Scientist: The target is a cytochrome c from Betaproteobacteria: MRVFNSFTLSLTLLASSTMALADGGGQRLALLPKMATECSACHIAFRPNFLPTSAWKQVMGSLDKHYGTDASLSPADQQEITEWIVANSQELGEAPPDNRITKAFWFTRKHGTNHVKADVWRRSSVKSPTNCQACHVDAANGDFNEHNIRIPR

The starting design is an 88-residue minibinder: MTEKERAKFKEFLLALSALLPRKDRRELQRLVAEGDFDFDPEELLALYSEFRRALEKNKDDPEKRREAVKKFIRIVGQDLFMDLMGEI

Modelled complex:
Amino acid sequence: MRVFNSFTLSLTLLASSTMALADGGGQRLALLPKMATECSACHIAFRPNFLPTSAWKQVMGSLDKHYGTDASLSPADQQEITEWIVANSQELGEAPPDNRITKAFWFTRKHGTNHVKADVWRRSSVKSPTNCQACHVDAANGDFNEHNIRIPR
Amino acid sequence: MTEKERAKFKEFLLALSALLPRKDRRELQRLVAEGDFDFDPEELLALYSEFRRALEKNKDDPEKRREAVKKFIRIVGQDLFMDLMGEI
Repeated sequence: MRVFNSFTLSLTLLASSTMALADGGGQRLALLPKMATECSACHIAFRPNFLPTSAWKQVMGSLDKHYGTDASLSPADQQEITEWIVANSQELGEAPPDNRITKAFWFTRKHGTNHVKADVWRRSSVKSPTNCQACHVDAANGDFNEHNIRIPR
Repeated sequence: MTEKERAKFKEFLLALSALLPRKDRRELQRLVAEGDFDFDPEELLALYSEFRRALEKNKDDPEKRREAVKKFIRIVGQDLFMDLMGEI
């Protein structure tokens, strides 16, 4: 019975340690490979948590008129990506004007003049608030941690 | 925000959450309990001004007033969610 007792005690200690680490929050969700591939031609593939589920359904349902561009996908790809986004986005939320991430309250609050000087958006290295990787150096890999930024000159 | 202002804002959100479906109410309660509420007063005031304007615009339409309150709660709830994720 020594092996059983040692095994049980080790599992208990491991479970406690991993639960504490898992409770840290802020773990990044890896993008669905299809989404990472199909949604990154013009901008980085945005993470599902950036919009509420209701906004994502509208965006994914109107890809033929995607902000002045036809970004249509095959029905199978659209369904796969939409289902994954819906499963990984928050239902509690309000769709921002025109479903634009940059018009969401949380976005304007975190990128307001108290955090990013107004002239930054006009810099040739930035040009647009949707160009996340101009400042978030690892945005293409889903890293949006505010401690991993560099605001270009 | 001061701790006193933060506590009052939390109480206000929880009181308004009664207008939400049970699922959304429970999620907001979780976000209020876990969130650090680091709102910039000027940014929150801008949201409040839009909210107040919507209430006044619909002063004689109780359902549209209720929808304006729900919209305000949803916006704040998503902001708390983004803060809790520790991103951006």

Where do they meet?

Colleague: The binder's helix 4 lies across the target's Asn49, Phe50, Phe105 and Trp106, with its Asp79 and Asp83 forming salt bridges to the target's Arg109 and, for Asp83, Lys110. Binder helix 2 meets the target loop carrying Glu91 and Leu92. All structures and binding outcomes here are computed, not measured.

Scientist: Is p.Glu27Arg with p.Phe81Gln favourable or unfavourable for binding?

Colleague: Strongly unfavourable, by prediction. In the starting design, Glu27 rests on the target's Leu92, and Phe81 on its Asn49 and Gln90. The variant has no reliable docked arrangement. Reversing a charge or losing a nonpolar ring could each be responsible.

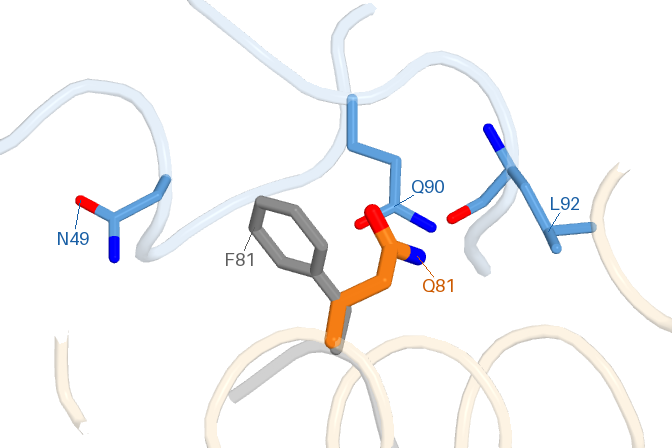
The p.Phe81Gln change on the earlier pose near target Asn49, Gln90 and Leu92, with the old side chain gray, the new one orange and target residues blue. Throughout, dashed lines are the polar contacts of just the one model drawn; the text goes by what most predictions agree on, which may be fewer bonds.

Scientist: Is p.Phe39Leu with p.Met82Thr likely to harm binding?

Colleague: Yes, the predicted harm is large. Phe39, in a binder loop, touches the target's Phe105 and Arg109, while Met82 reaches from helix 4 to its Asn49, Phe50 and Trp106. No convincing complex remains. Both replacements are smaller and may leave aromatic surface uncovered, though their effects cannot be separated.

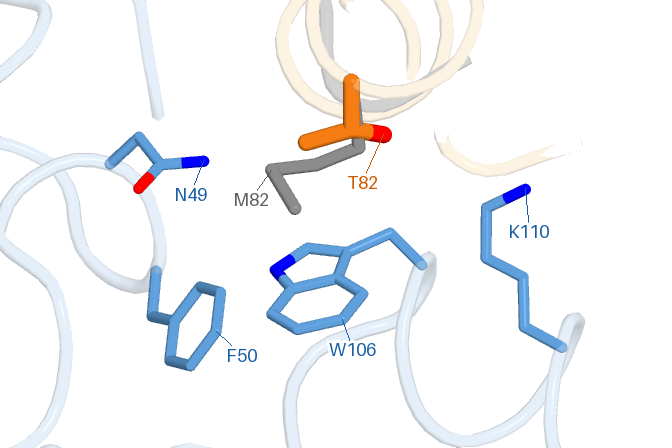
The p.Met82Thr change on the earlier pose, beside target Asn49, Phe50, Trp106 and Lys110.

Scientist: If the running best acquires p.Lys71Trp and p.Ile75Leu, which way does binding move?

Colleague: Sharply downward, most likely. Both original helix 4 residues lie against the target's Glu94, and Ile75 also meets its Phe105. The variant's placement is uncertain. Tryptophan removes a positive charge near an acid and leucine moves a branch point, so either might spoil the fit.

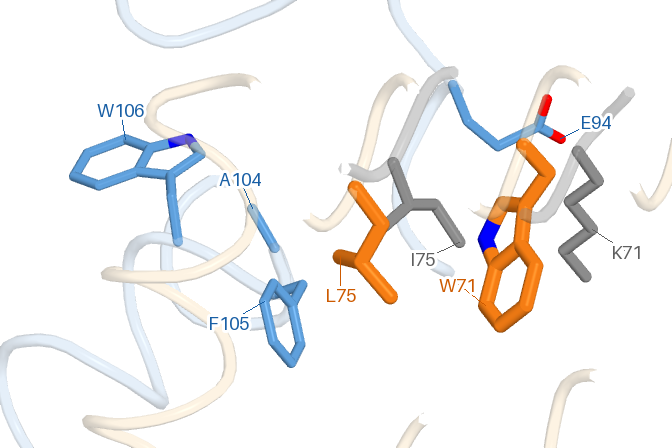
The p.Lys71Trp and p.Ile75Leu changes on the earlier pose, near target Glu94, Phe105 and Trp106.

Scientist: A design with p.Arg25Gln and p.Met85Asn binds about as well as the running best. True or false?

Colleague: False; it is predicted to bind better, and becomes the running best with both changes. Binder position 25, in helix 2, has no lasting target contact either way. Met85, in helix 4, only grazes the target's Gly26, Gln27 and Asn49, whereas Asn85 makes a backbone hydrogen bond with Asn49. That bond may help, but neither change is tested alone.

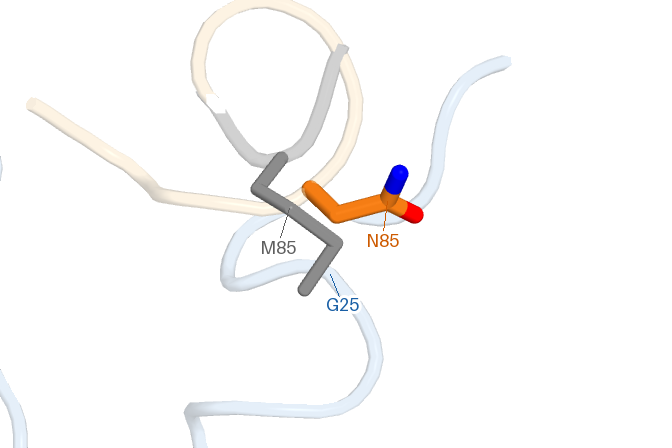
The p.Met85Asn change near target Gly25, with the old binder laid onto the new pose.

Scientist: Would you expect p.Asp24Tyr to help the binder engage the target?

Colleague: No, it should hinder engagement severely. Asp24 in helix 2 sits against the target's Leu92, and with tyrosine the prediction settles on no clear binding mode. A ring might seem a good partner for leucine, but perhaps there is too little room.

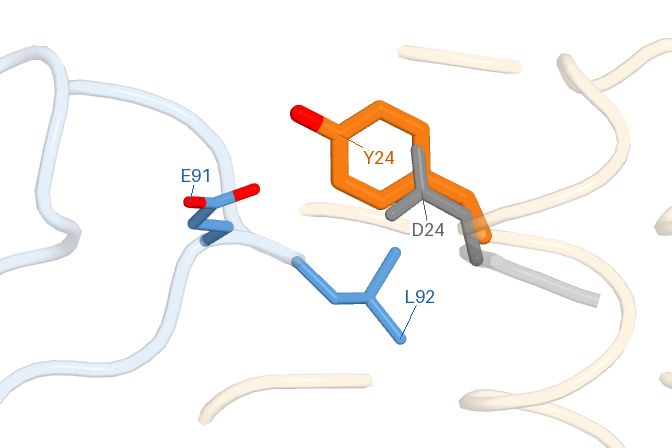
The p.Asp24Tyr change on the earlier pose, beside target Glu91 and Leu92.

Scientist: How does p.Glu27Tyr with p.Leu28Phe rate, favourable or unfavourable?

Colleague: Very unfavourable in the prediction. Both original helix 2 residues lean on the target's Leu92, and the variant cannot be docked with confidence. Adding two rings may crowd that contact.

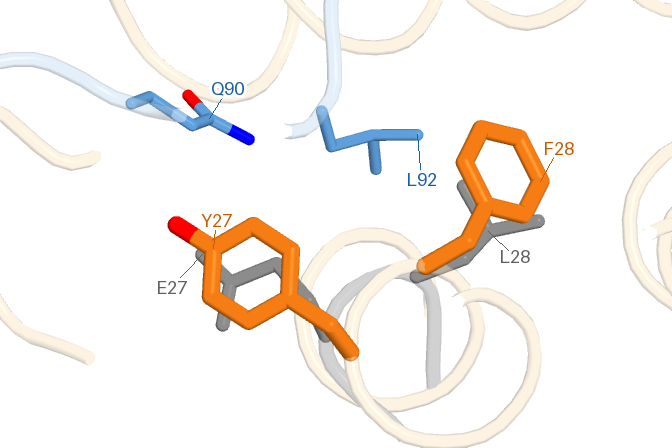
The p.Glu27Tyr and p.Leu28Phe changes on the earlier pose, near target Gln90 and Leu92.

Scientist: Is p.Glu27Tyr alone likely to be harmful?

Colleague: Yes, it is predicted to be very harmful. Replacing the glutamate against the target's Leu92 is enough to leave no trustworthy complex, so the previous result says little about Phe28. Tyrosine here, like arginine earlier, adds bulk and removes an acid, and either could matter.

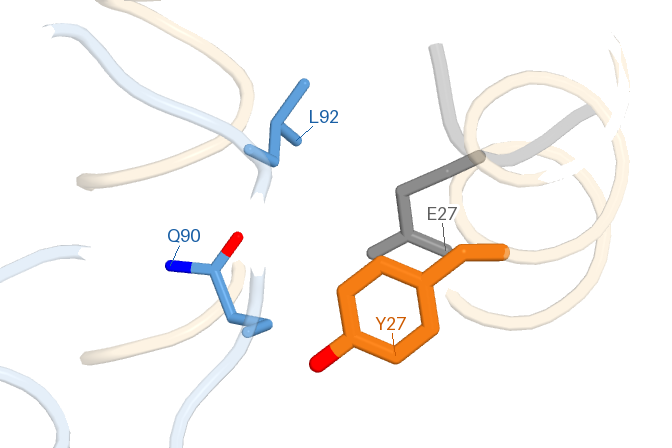
The p.Glu27Tyr change beside target Gln90 and Leu92.

Scientist: Suppose the running best gains p.Glu87Tyr. Where does binding go?

Colleague: Probably nowhere; the prediction stays about flat, so the change is not kept. Glu87, in the binder's tail, lies near the like-charged target Asp23 and shares a backbone hydrogen bond with target Asn145. Tyrosine rests on the target's Asn49 instead, apparently an even trade.

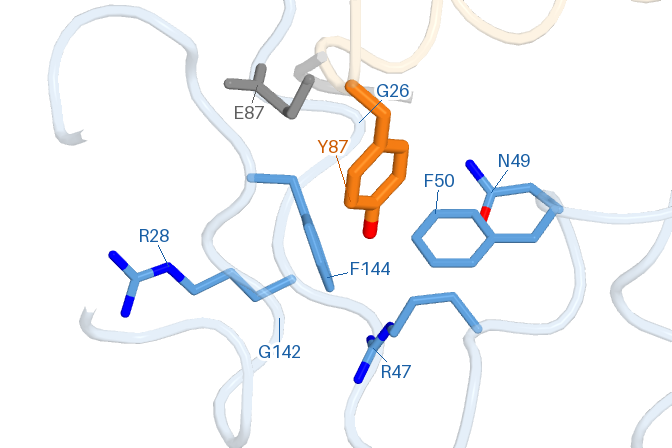
The p.Glu87Tyr change among target Arg28, Asn49, Phe50 and Phe144.

Scientist: The p.Gln78Val variant and the running best bind about equally. True or false?

Colleague: False; the variant is predicted to bind far worse. In the running best, Gln78 on helix 4 hydrogen-bonds to the backbone of the target's Asn49. Valine's short, nonpolar side chain cannot do that, which may explain why no dependable pose emerges.

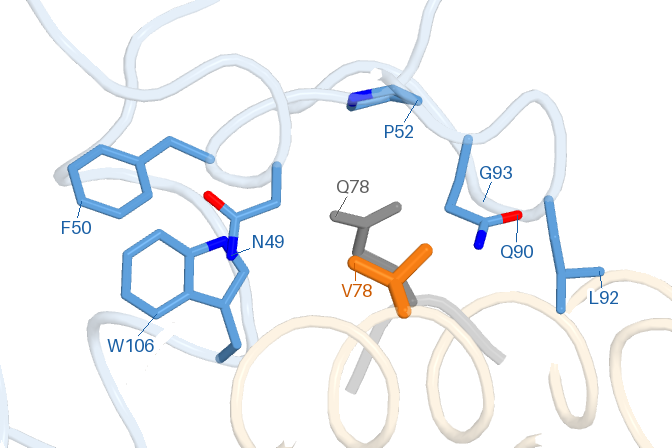
The p.Gln78Val change near target Asn49, Phe50, Pro52 and Trp106.

Scientist: Would p.Gln78Trp help engagement?

Colleague: No, it should hinder it greatly. Tryptophan touches a broad stretch of the target, including Phe50, Leu51, Pro52, Gln90 and Trp106, but lacks the Asn49 bond. The binder shifts, losing its Phe39 contact with target Phe105, its Arg74 salt bridge to target Glu94 and its Glu87 bond to target Asn145. The large ring seems to make room at the expense of the wider interface.

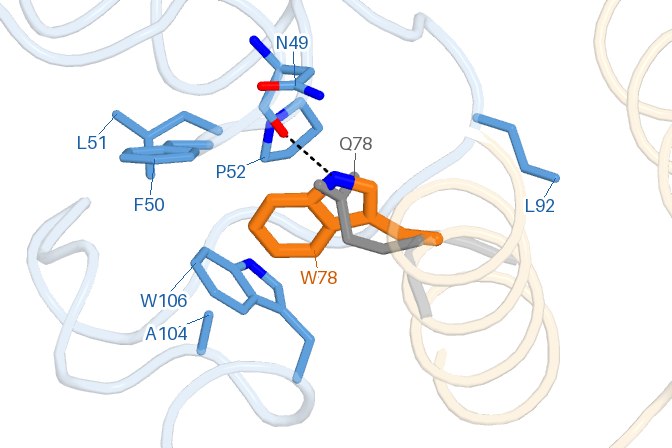
The p.Gln78Trp change among target Phe50, Leu51, Pro52 and Trp106, with the old binder laid onto the new pose.

Scientist: Is p.Glu87Lys favourable or unfavourable?

Colleague: Unfavourable, the prediction says. Lysine removes the like-charge pairing with the target's Asp23, but only brushes its Asn145, where glutamate had a backbone bond. The pose moves, binder Phe12 picks up target Phe7, and binder Arg74 loses its salt bridge to target Glu94. That distant loss may outweigh any local relief.

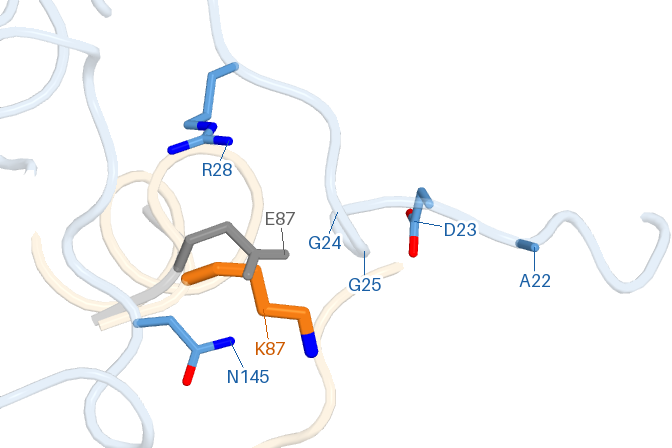
The p.Glu87Lys change near target Asp23, Arg28 and Asn145.

Scientist: Is p.Leu31Met likely to do harm?

Colleague: Yes, a great deal in the model. Leu31 in helix 2 has only glancing contact with the target's Gln90 and Leu92, yet with methionine there is no credible docking. The contacts do not explain so large an effect.

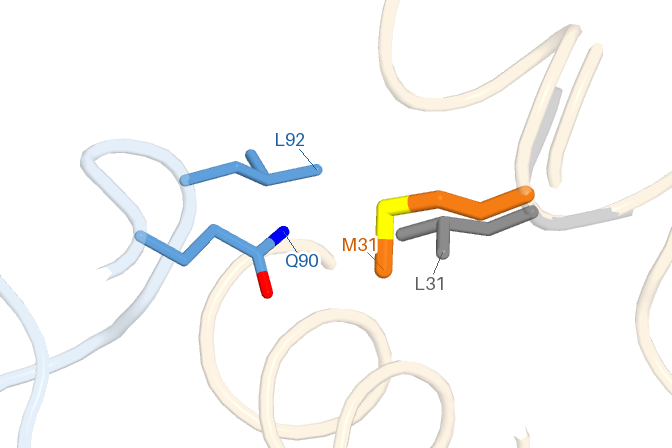
The p.Leu31Met change on the earlier pose, near target Gln90 and Leu92.

Scientist: With p.Gln78Asn added to the running best, which direction would binding take?

Colleague: Steeply downward, most likely. Glutamine's bond to the target's Asn49 backbone gives way to an unresolved complex. Asparagine keeps the amide but is one carbon shorter, suggesting that reach matters as well as polarity.

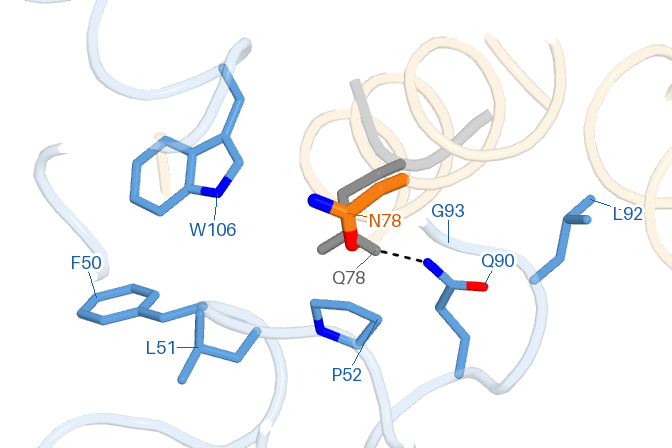
The p.Gln78Asn change near target Phe50, Pro52, Gln90 and Trp106.

Scientist: True or false: p.Lys71Arg leaves binding about equal to the running best?

Colleague: False; predicted binding is much worse. Lys71 lies against the target's Glu94, and the arginine variant finds no secure placement. Charge is preserved, so the broader tip may fit poorly, although the contacts do not establish that.

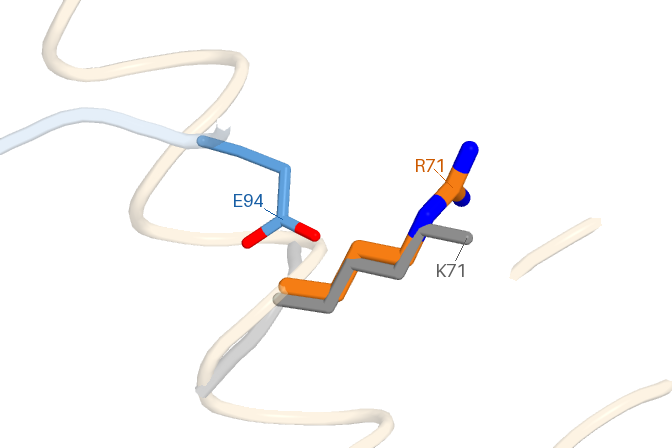
The p.Lys71Arg change on the earlier pose, beside target Glu94.

Scientist: Do you expect p.Ile88Tyr to help the binder engage?

Colleague: No, predicted engagement seems unaffected, and the running best stands. The binder's terminal isoleucine rests on the target's Trp106 and Lys110, while tyrosine just skims its Phe144 and Asn145. Binder Glu87 also loses its bond to Asn145, so these tail contacts appear dispensable.

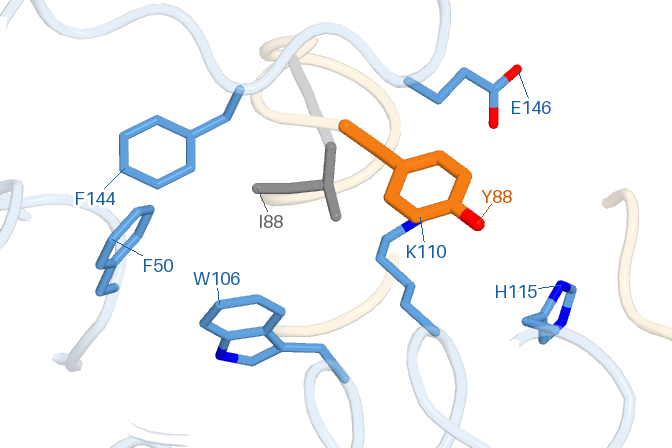
The p.Ile88Tyr change near target Phe50, Trp106, Lys110 and Phe144.

Scientist: Would you call p.Gln78His favourable or unfavourable?

Colleague: Favourable in the prediction, and it joins the running best. Histidine keeps glutamine's bond to the target's Asn49 backbone and adds packing against its Leu51, Gln90 and Trp106. Binder Glu27 now touches and hydrogen-bonds to Gln90, while binder Glu87 loses its bond to target Asn145. The compact ring plausibly offers the reach that valine and asparagine lack, without tryptophan's bulk.

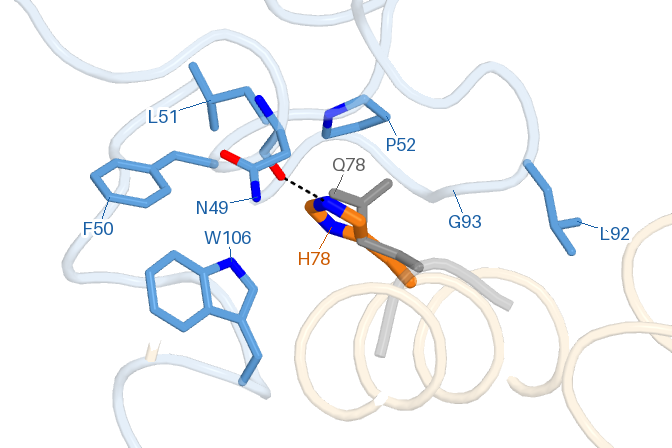
The p.Gln78His change among target Asn49, Leu51, Pro52 and Trp106.

Scientist: Is p.Phe81Ile likely to be harmful?

Colleague: No, it is predicted to be beneficial, and it is carried forward. Phenylalanine touches the target's Asn49 and Gln90; isoleucine touches Gln90 and Leu92. The binder shifts, its Glu43 gaining a salt bridge to target Arg109 and a hydrogen bond to target His115, and its His78 bonding to Gln90. Meanwhile binder Glu27 lets go of Gln90, and binder Leu28 of Leu92. A smaller side chain that stays nonpolar may let the helices seat better.

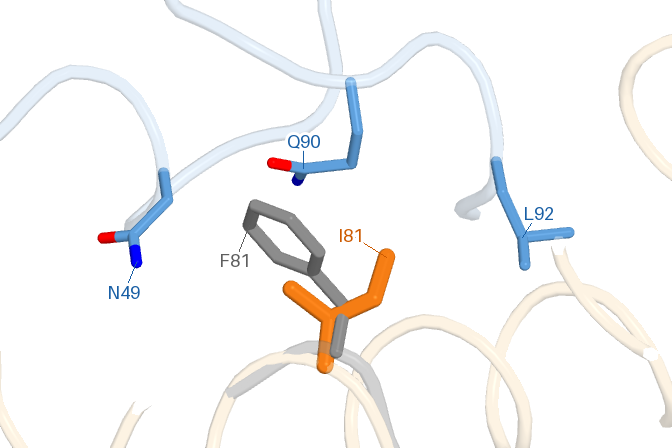
The p.Phe81Ile change beside target Asn49, Gln90 and Leu92.

Scientist: If the running best now acquires p.Glu27Tyr and p.Glu87Tyr, which way does binding move?

Colleague: Far downward, most likely. Glu27 sits on the target's Leu92, Glu87 hardly meets its Phe144 and Asn145, and the variant has no well-defined pose. The earlier single changes point to Tyr27, though those were made on a different running best.

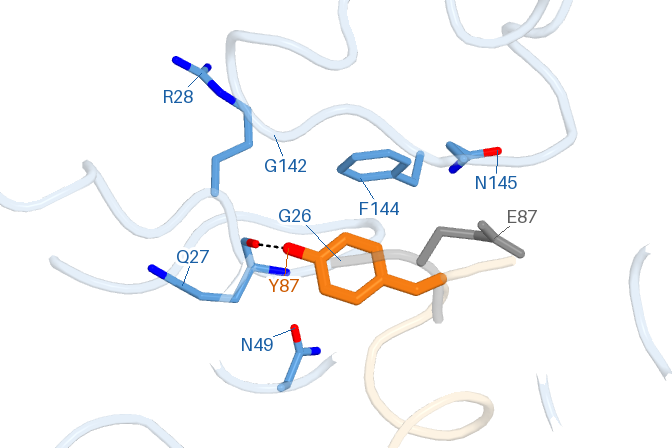
The p.Glu87Tyr change near target Arg28, Asn49, Phe144 and Asn145.

Scientist: Which design is best overall?

Colleague: The one carrying p.Arg25Gln, p.Gln78His, p.Phe81Ile and p.Met85Asn. It is predicted to bind far better than the start, with a confidently modelled interface: MTEKERAKFKEFLLALSALLPRKDQRELQRLVAEGDFDFDPEELLALYSEFRRALEKNKDDPEKRREAVKKFIRIVGHDLIMDLNGEI

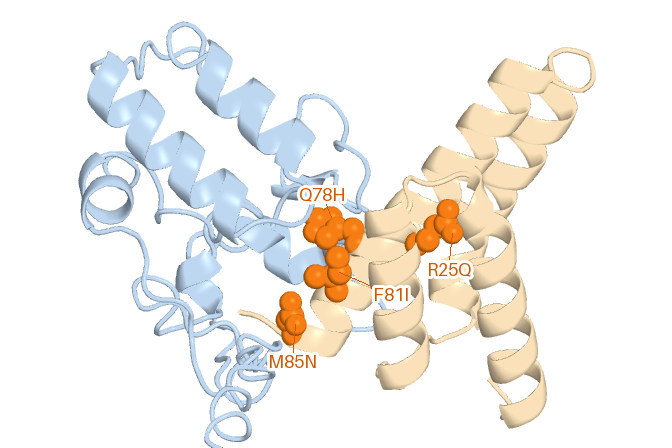
The final complex, with the target pale blue, the binder pale orange and side chains that differ from the start as orange spheres.

Scientist: So what does this target want from a binder?

Colleague: The predictions favour an interface built around helix 4. Binder position 78 does best with histidine, which bonds to the target's Asn49 backbone while packing beside it. Position 81 suits a compact nonpolar residue against the target's Gln90 and Leu92. Glutamine at 25 and asparagine at 85 are favoured as a pair.

The binder's Ile75 and Met82 cover the target's aromatic patch, helped by Leu44 and Leu47 from helix 3. Its acids Glu43, Asp79 and Asp83 complement the target's Arg109 and Lys110, while Lys71 and Arg74 face the target's Glu94. Of these, only Lys71 is changed alone, so the case for the rest comes mainly from the modelled contacts.

The predictions argue against tyrosine at binder positions 24 or 27 beside the target's Leu92, shorter or much bulkier residues at 78, and lysine at 87. The tail tolerates tyrosine at 87 or 88 without gain, but even the conservative p.Leu31Met and p.Lys71Arg are best avoided.